Q: What chemical problem does this site on a bacterial C_GCAxxG_C_C family protein pose for a nanobody?

A: Its helices mix acidic side chains and arginines with aromatic and aliphatic patches, so a binder has to accommodate both charges while covering the greasy surface between them. All structures and outcomes here are computed predictions, unchecked by experiment.

Q: The target sequence is: MTDPELIERTRSLFLRDDNTYGCAEVALVALSECWSLPEWADSSAAMALNGGVAYSGGTCGAITGAAMAVGRLAEQRTTDHRQAKTIARTIIQGLMKEFADGYGSTDCRHLTGYDMTTDHEAFITSNIWRDVCMRQLEFAVDRLAPLGDPSVWEAEVARINALQPGAEE

The starting nanobody is: QVQLQESGGGLVQAGGSLRLSCAASGSIIRFYEMGWYRQAPGKQRELVAVIFASRTDYADSVKGRFTISRDNAKNTVYLQMDSLRPEDTAVYYCNAERYAGGYEEYWGQGTQVTVSS

Co-folded model of the target and the binder:
Amino acid sequence: MTDPELIERTRSLFLRDDNTYGCAEVALVALSECWSLPEWADSSAAMALNGGVAYSGGTCGAITGAAMAVGRLAEQRTTDHRQAKTIARTIIQGLMKEFADGYGSTDCRHLTGYDMTTDHEAFITSNIWRDVCMRQLEFAVDRLAPLGDPSVWEAEVARINALQPGAEE
Amino acid sequence: QVQLQESGGGLVQAGGSLRLSCAASGSIIRFYEMGWYRQAPGKQRELVAVIFASRTDYADSVKGRFTISRDNAKNTVYLQMDSLRPEDTAVYYCNAERYAGGYEEYWGQGTQVTVSS
């Protein structure tokens, strides 16, 4: 799937008029689909992660849904489970740093300006999610999608391994 | 505080091509939706193209003739304009916008594009 097709697919999942899929669900499905992972259409594992985990306004669903997808990719690509965990964690730490450095936060409440525990209906009716949250999804998906290419994956693993002194020791 | 500097405008004959550049400083364009807008004499400023991540969108009037792109390493956005027409004559403005706890929007000073028949 080309990068423009993936972004359009991500938008089609998220910008539905019925608001069926939340941000974490869309991130999980879009990345899983572009990487051809088994059962990629199943969003159920991410449904409670929407709204910064259960609408608490915590970690952005673009990050948590992406974390799930990367974990699945790492398990598929890596025979040693402990190494897969290190790879997946390191990749998502990088994404979270980019959110913090570039947007000033990883938290849904700060990125959107809404407290989901009290203002969820106002957030939905404002339609700001069609812009702000969509852009967070596009950012995360675009950032991570290249990992589906085995040569990109292998280069990223090599980079991560160079940062892990004493793993063999 | 994003600062945007356009370049590459000028006079060109109909059917010709131009490439506009927008160099950004003060922040990394990767975190912004970057766009080109234009304003012809006596008209309102109108959207020409936007880019965020791998998504690009174009005004119907330029689709197929103009291409927006970016180079994150150079922190620069481009507008390749092919098959130019006299109605493309306008001042072209670079725009950067995002929402990160609040709305942020920045504009360049603009570059003139004139297409002679």

Numbering runs sequentially along each chain, without an antibody scheme. Would the binder change p.Arg98Ala be expected to raise or lower binding?

A: It is predicted to lower it. Arg98 in CDR3 hydrogen-bonds to the backbone of target Gly102 and rests against target Tyr103. Alanine probably cannot replace either interaction, and the variant has no reliable pose.

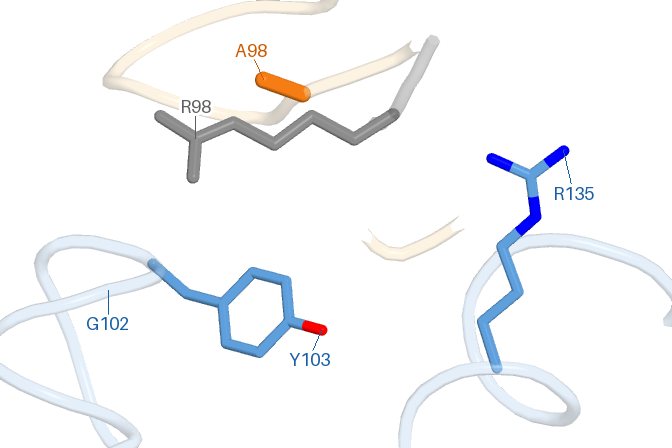
The p.Arg98Ala variant on the earlier pose near target Gly102 and Tyr103, with the old side chain gray, the new one orange and target residues blue. Only one of the repeated predictions is pictured each time, with dashes for its possible hydrogen bonds; the text counts only contacts that most of the models share.

Q: What would you expect from p.Arg30Ile with p.Ser54Arg?

A: Expect weaker binding, probably. Arg30 in CDR1 forms a salt bridge with target Glu98, and Ser54 in CDR2 hydrogen-bonds to target Asp142 beside Asp3. Isoleucine drops the charge, and arginine may be too bulky despite its acidic neighbours. The pose is uncertain, and either change could be responsible.

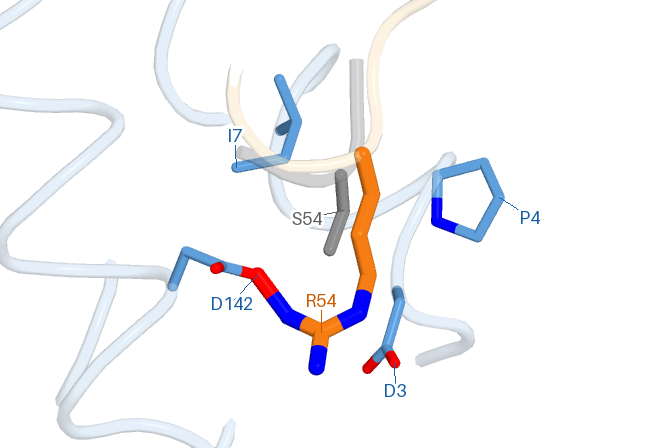
The p.Ser54Arg change near target Asp3, Pro4, Ile7 and Asp142.

Q: Does p.Tyr99Val with p.Gly101Leu weaken or strengthen predicted binding?

A: It is predicted to weaken it, leaving no dependable placement. In CDR3, Tyr99 lies against target Thr112, Ile128 and Val132, while Gly101 makes backbone hydrogen bonds with target His110 and Leu111. Valine shortens the reach and leucine may crowd that close approach, but their effects cannot be separated.

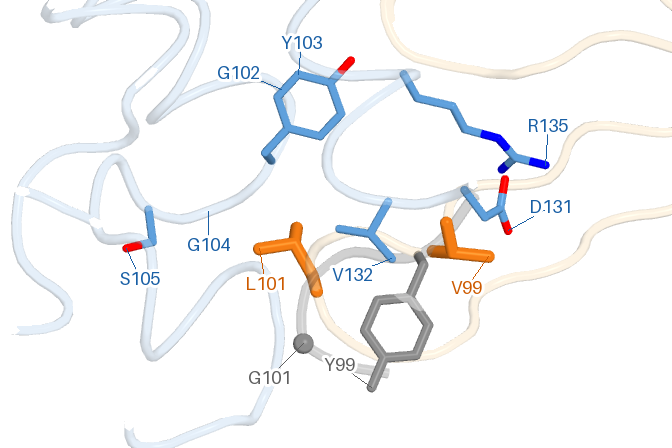
The p.Tyr99Val and p.Gly101Leu changes near target Tyr103, Asp131, Val132 and Arg135.

Q: What is the predicted consequence of p.Tyr99Met?

A: Decline. Methionine stays hydrophobic but lacks the ring and the hydroxyl of Tyr99, which hydrogen-bonds to the backbone of target Thr112. It may offer too little in exchange, though its own contacts are unresolved.

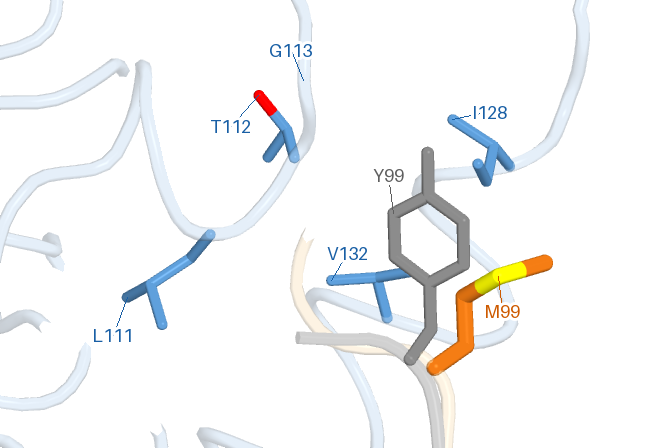
The p.Tyr99Met change near target Thr112, Ile128 and Val132.

Q: Could p.Phe31Asp with p.Arg98Ser cost the binder some grip?

A: Yes, the modelled grip loosens and the pose becomes doubtful. Phe31 in CDR1 nestles among target Glu98, Gly102, Tyr103 and Phe139. Aspartate would bring a negative charge to this largely aromatic patch, beside a glutamate, while serine gives up the reach of binder Arg98. Both may contribute.

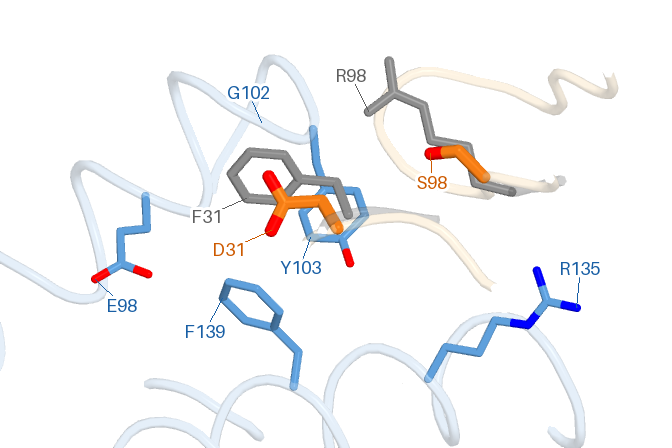
The p.Phe31Asp and p.Arg98Ser changes on the earlier pose, near target Glu98, Tyr103 and Phe139.

Q: How do p.Glu33Gln and p.Phe52Ile together affect the bound state?

A: It is predicted to be destabilised, with no clear pose. Glu33 in CDR1 forms a salt bridge with target Arg135, and Phe52 in CDR2 leans on target Arg135 and Glu138. The pair removes both a charge and a flat ring from around that arginine, so neither change can be singled out.

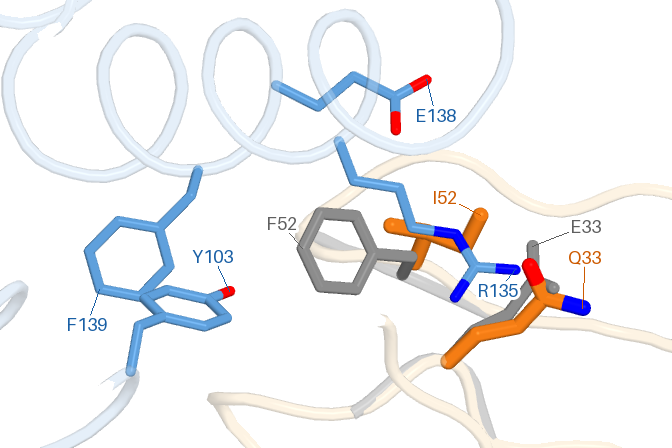
The p.Glu33Gln and p.Phe52Ile changes on the earlier pose, near target Arg135, Glu138 and Phe139.

Q: Is p.Glu33Arg predicted to raise or lower binding?

A: The prediction is that it lowers it. The salt bridge partner of target Arg135 becomes another positive charge. Repulsion is a reasonable inference, although no trustworthy structure shows it.

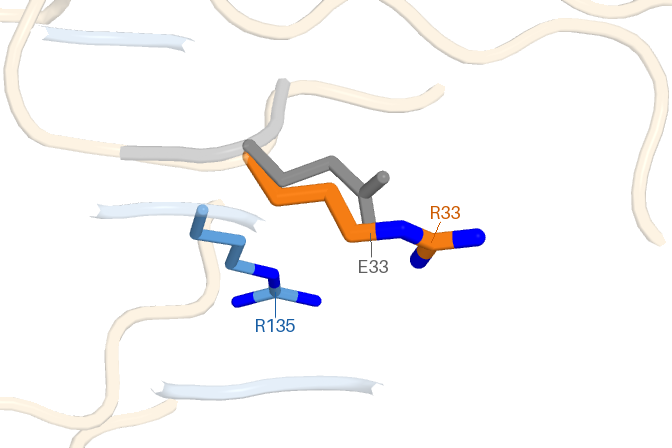
The p.Glu33Arg change on the earlier pose, beside target Arg135.

Q: What would you expect from p.Glu33Gln with p.Tyr99Ser?

A: Much stronger predicted binding, and both changes carry forward into the best design so far. Gln33 still lies against target Arg135, without the salt bridge. Ser99 trades tyrosine's contacts around target Thr112 for a hydrogen bond to target Asp131, perhaps letting CDR3 settle differently. Neither change is tested alone, but the salt bridge is evidently dispensable in this combination.

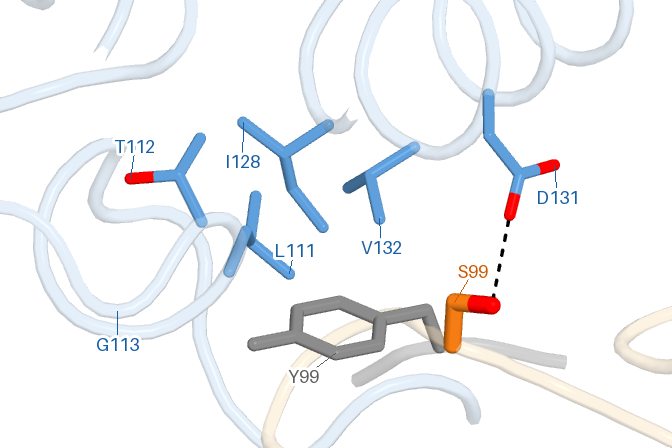
The p.Tyr99Ser change near target Thr112, Ile128, Asp131 and Val132.

Q: On that new background, is p.Ala100Arg with p.Gly101Ala expected to weaken or strengthen binding?

A: It weakens predicted binding sharply, and no convincing pose remains. Ala100 in CDR3 only grazes target Tyr103, Leu111, Val132 and Gln136, while Gly101 hydrogen-bonds backbone to backbone with target Leu111. Arginine may be too large, or the loop may need glycine's flexibility.

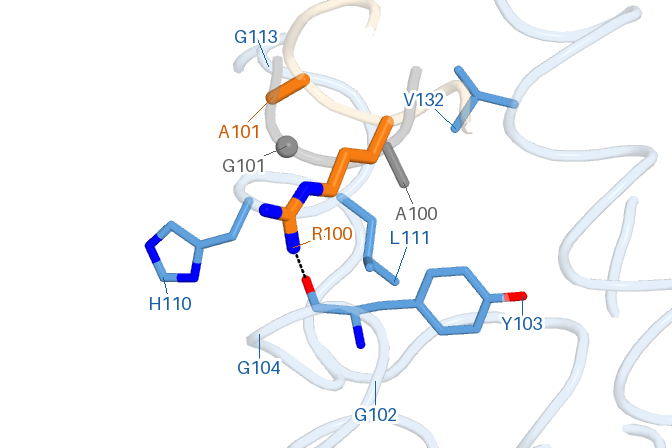
The p.Ala100Arg and p.Gly101Ala changes near target Tyr103, His110, Leu111 and Val132.

Q: What is predicted for p.Phe31Gln?

A: Decline, and a steep one. The ring that meets target Tyr103 and Phe139 gives way to a polar amide, and the binder's placement becomes unreliable. Since this change stands alone, it suggests that the patch needs a hydrophobic, probably aromatic, partner.

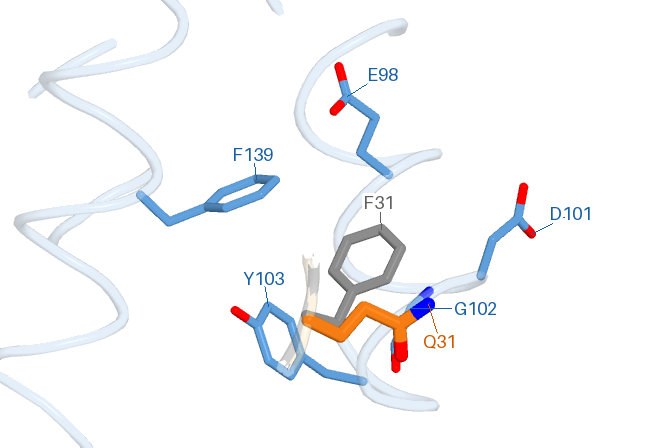
The p.Phe31Gln change on the earlier pose, near target Glu98, Gly102, Tyr103 and Phe139.

Q: Could p.Ser54Asn cost some grip?

A: Yes, the computed grip loosens greatly. Ser54 hydrogen-bonds to target Asp142. Asparagine can also donate a hydrogen bond, so size or geometry is the likelier problem, though the pose is too uncertain to tell.

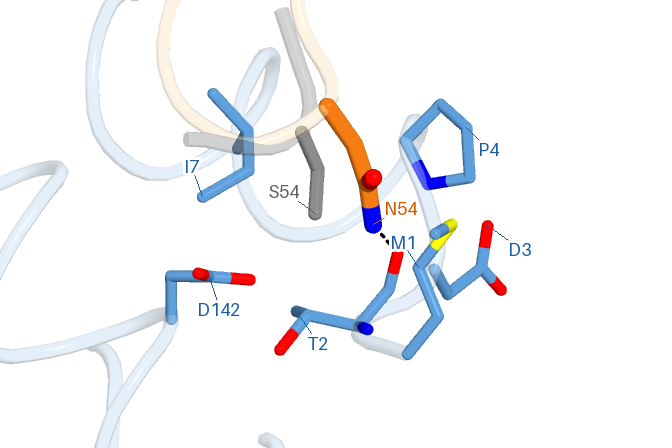
The p.Ser54Asn change near target Asp3, Pro4, Ile7 and Asp142.

Q: How does p.Ser54Asp affect the bound state?

A: It is strongly destabilised in the prediction, again without a settled pose. A carboxylate replaces the hydroxyl facing target Asp142 and probably repels it. All the replacements tried here are larger than serine, which also points to limited room.

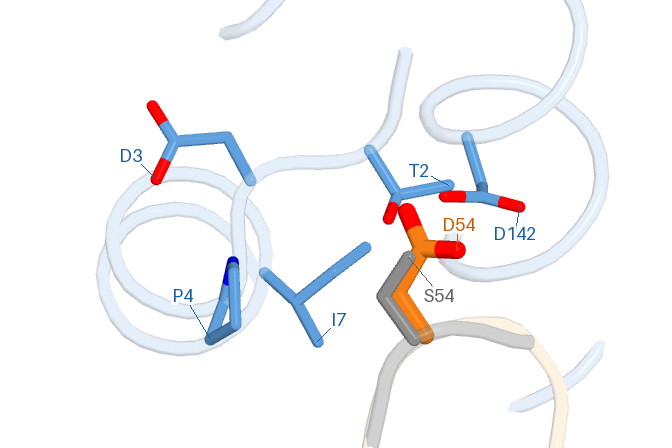
The p.Ser54Asp change on the earlier pose, near target Asp3 and Asp142.

Q: Would p.Ser99Ile with p.Ala100Gln be expected to raise or lower binding?

A: The pair is predicted to raise it, and both changes join the best design so far. Ile99 gives up serine's hydrogen bond but packs against target Asp131, Val132 and Arg135. Gln100 makes solid contact with target Tyr103, Arg135 and Gln136, where alanine only brushed the surface. Fuller packing plausibly explains the gain, with no way to divide the credit.

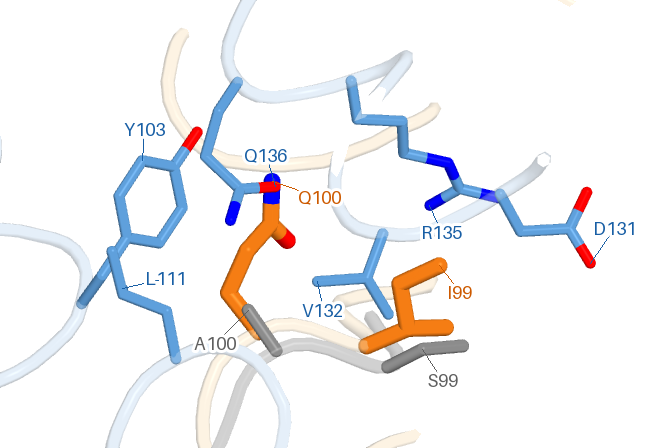
The p.Ser99Ile and p.Ala100Gln changes near target Tyr103, Asp131, Val132, Arg135 and Gln136.

Q: What would you expect from p.Ile99Tyr?

A: Expect far weaker binding, with no credible pose. Isoleucine's fit against target Asp131, Val132 and Arg135 is exchanged for the original ring. Tyrosine docks in the starting design, so its suitability seems to depend on context, and it may fit poorly once the binder carries Gln33 and Gln100.

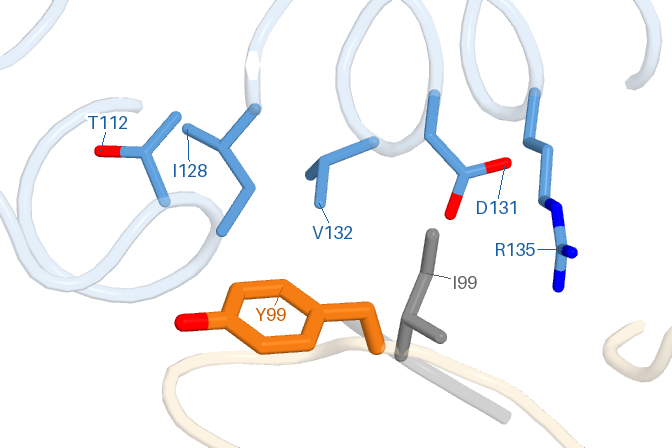
The p.Ile99Tyr change near target Asp131, Val132 and Arg135.

Q: Does p.Phe31Lys with p.Arg55Glu weaken or strengthen modelled binding?

A: It is predicted to weaken it greatly, leaving the new contacts unknown. Lysine removes the Phe31 ring from target Tyr103 and Phe139. Arg55 in CDR2 sits near target Arg11 and Arg135 but forms a salt bridge with target Glu138, so glutamate would swap one like-charge problem for another. Losing the ring could be enough by itself.

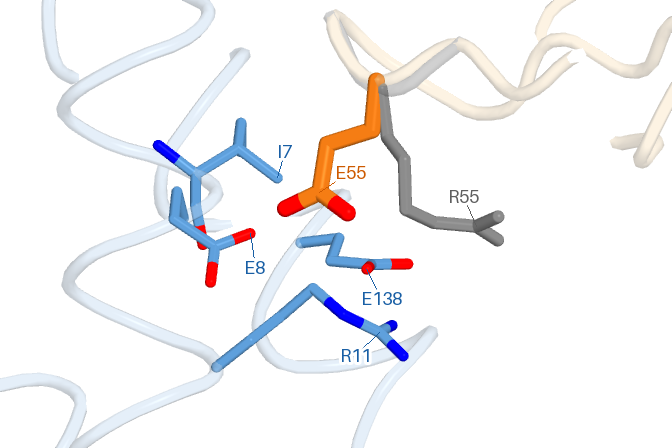
The p.Arg55Glu change on the earlier pose, near target Arg11 and Glu138.

Q: What is predicted for p.Arg30Thr with p.Phe52Trp?

A: Decline, by a wide margin, with the docking in doubt. Threonine cannot keep the salt bridge from Arg30 to target Glu98, and tryptophan may overfill the space that Phe52 occupies against target Arg135, Glu138 and Phe139. Either could account for it.

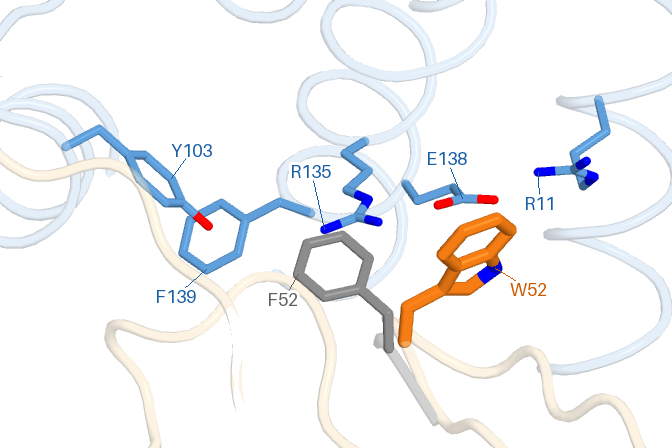
The p.Phe52Trp change on the earlier pose, near target Arg135, Glu138 and Phe139.

Q: Could p.Ile28Leu cost some grip?

A: No, the predicted grip tightens, and the change is kept. Neither isoleucine nor leucine at this CDR1 position touches the target consistently, so the contacts do not explain the gain.

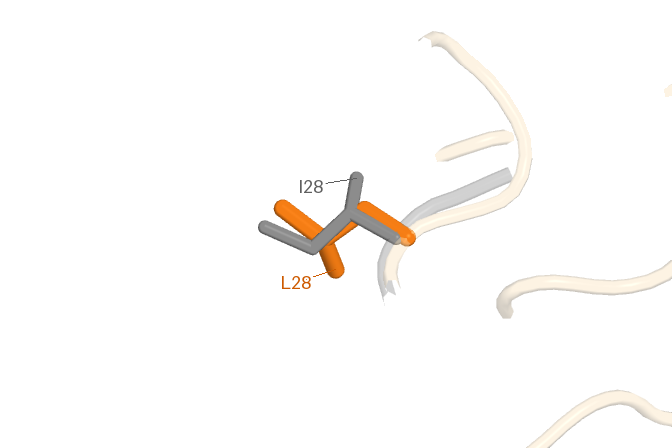
The p.Ile28Leu change, with no target residue close enough to be drawn.

Q: Which design is best overall?

A: The one carrying p.Ile28Leu, p.Glu33Gln, p.Tyr99Ile and p.Ala100Gln. It is predicted to bind far better than the start, with a confidently modelled interface in which Gln100 also hydrogen-bonds to target Tyr103.

Its sequence is: QVQLQESGGGLVQAGGSLRLSCAASGSLIRFYQMGWYRQAPGKQRELVAVIFASRTDYADSVKGRFTISRDNAKNTVYLQMDSLRPEDTAVYYCNAERIQGGYEEYWGQGTQVTVSS

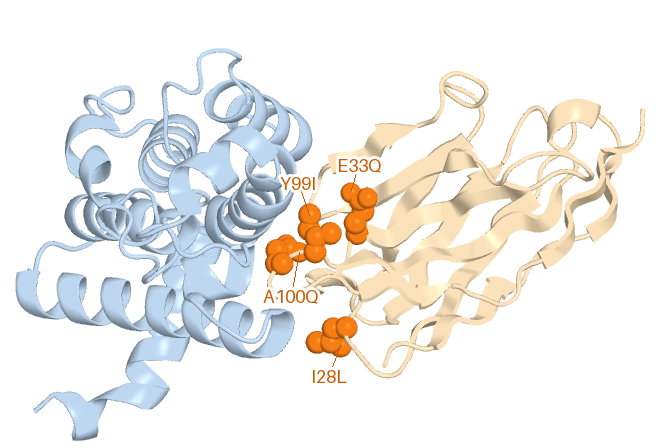
The whole final complex, with the target pale blue, the binder pale orange and side chains that differ from the start as orange spheres.

Q: What does this target want from a binder?

A: The predictions favor Phe31 against target Tyr103 and Phe139, Arg98 reaching the backbone of target Gly102, and a small hydroxyl at 54 for target Asp142. Each is supported by a change made alone. Around target Arg135 they favor neutral packing from Gln33, Ile99 and Gln100, introduced in pairs of changes, alongside the untested salt bridge from binder Glu97.

The modelled interface also retains Phe52, Gly101 against the backbone of target Leu111, and salt bridges from binder Arg30, Arg55 and framework Arg70 to target Glu98, Glu138 and Asp142 respectively, though none is tested in isolation. Leucine is preferred at 28 for reasons that remain unclear. The predictions argue against polar or charged side chains at 31, arginine at 33, larger or acidic residues at 54, alanine at 98, and a return to tyrosine at 99 once the glutamines are in place.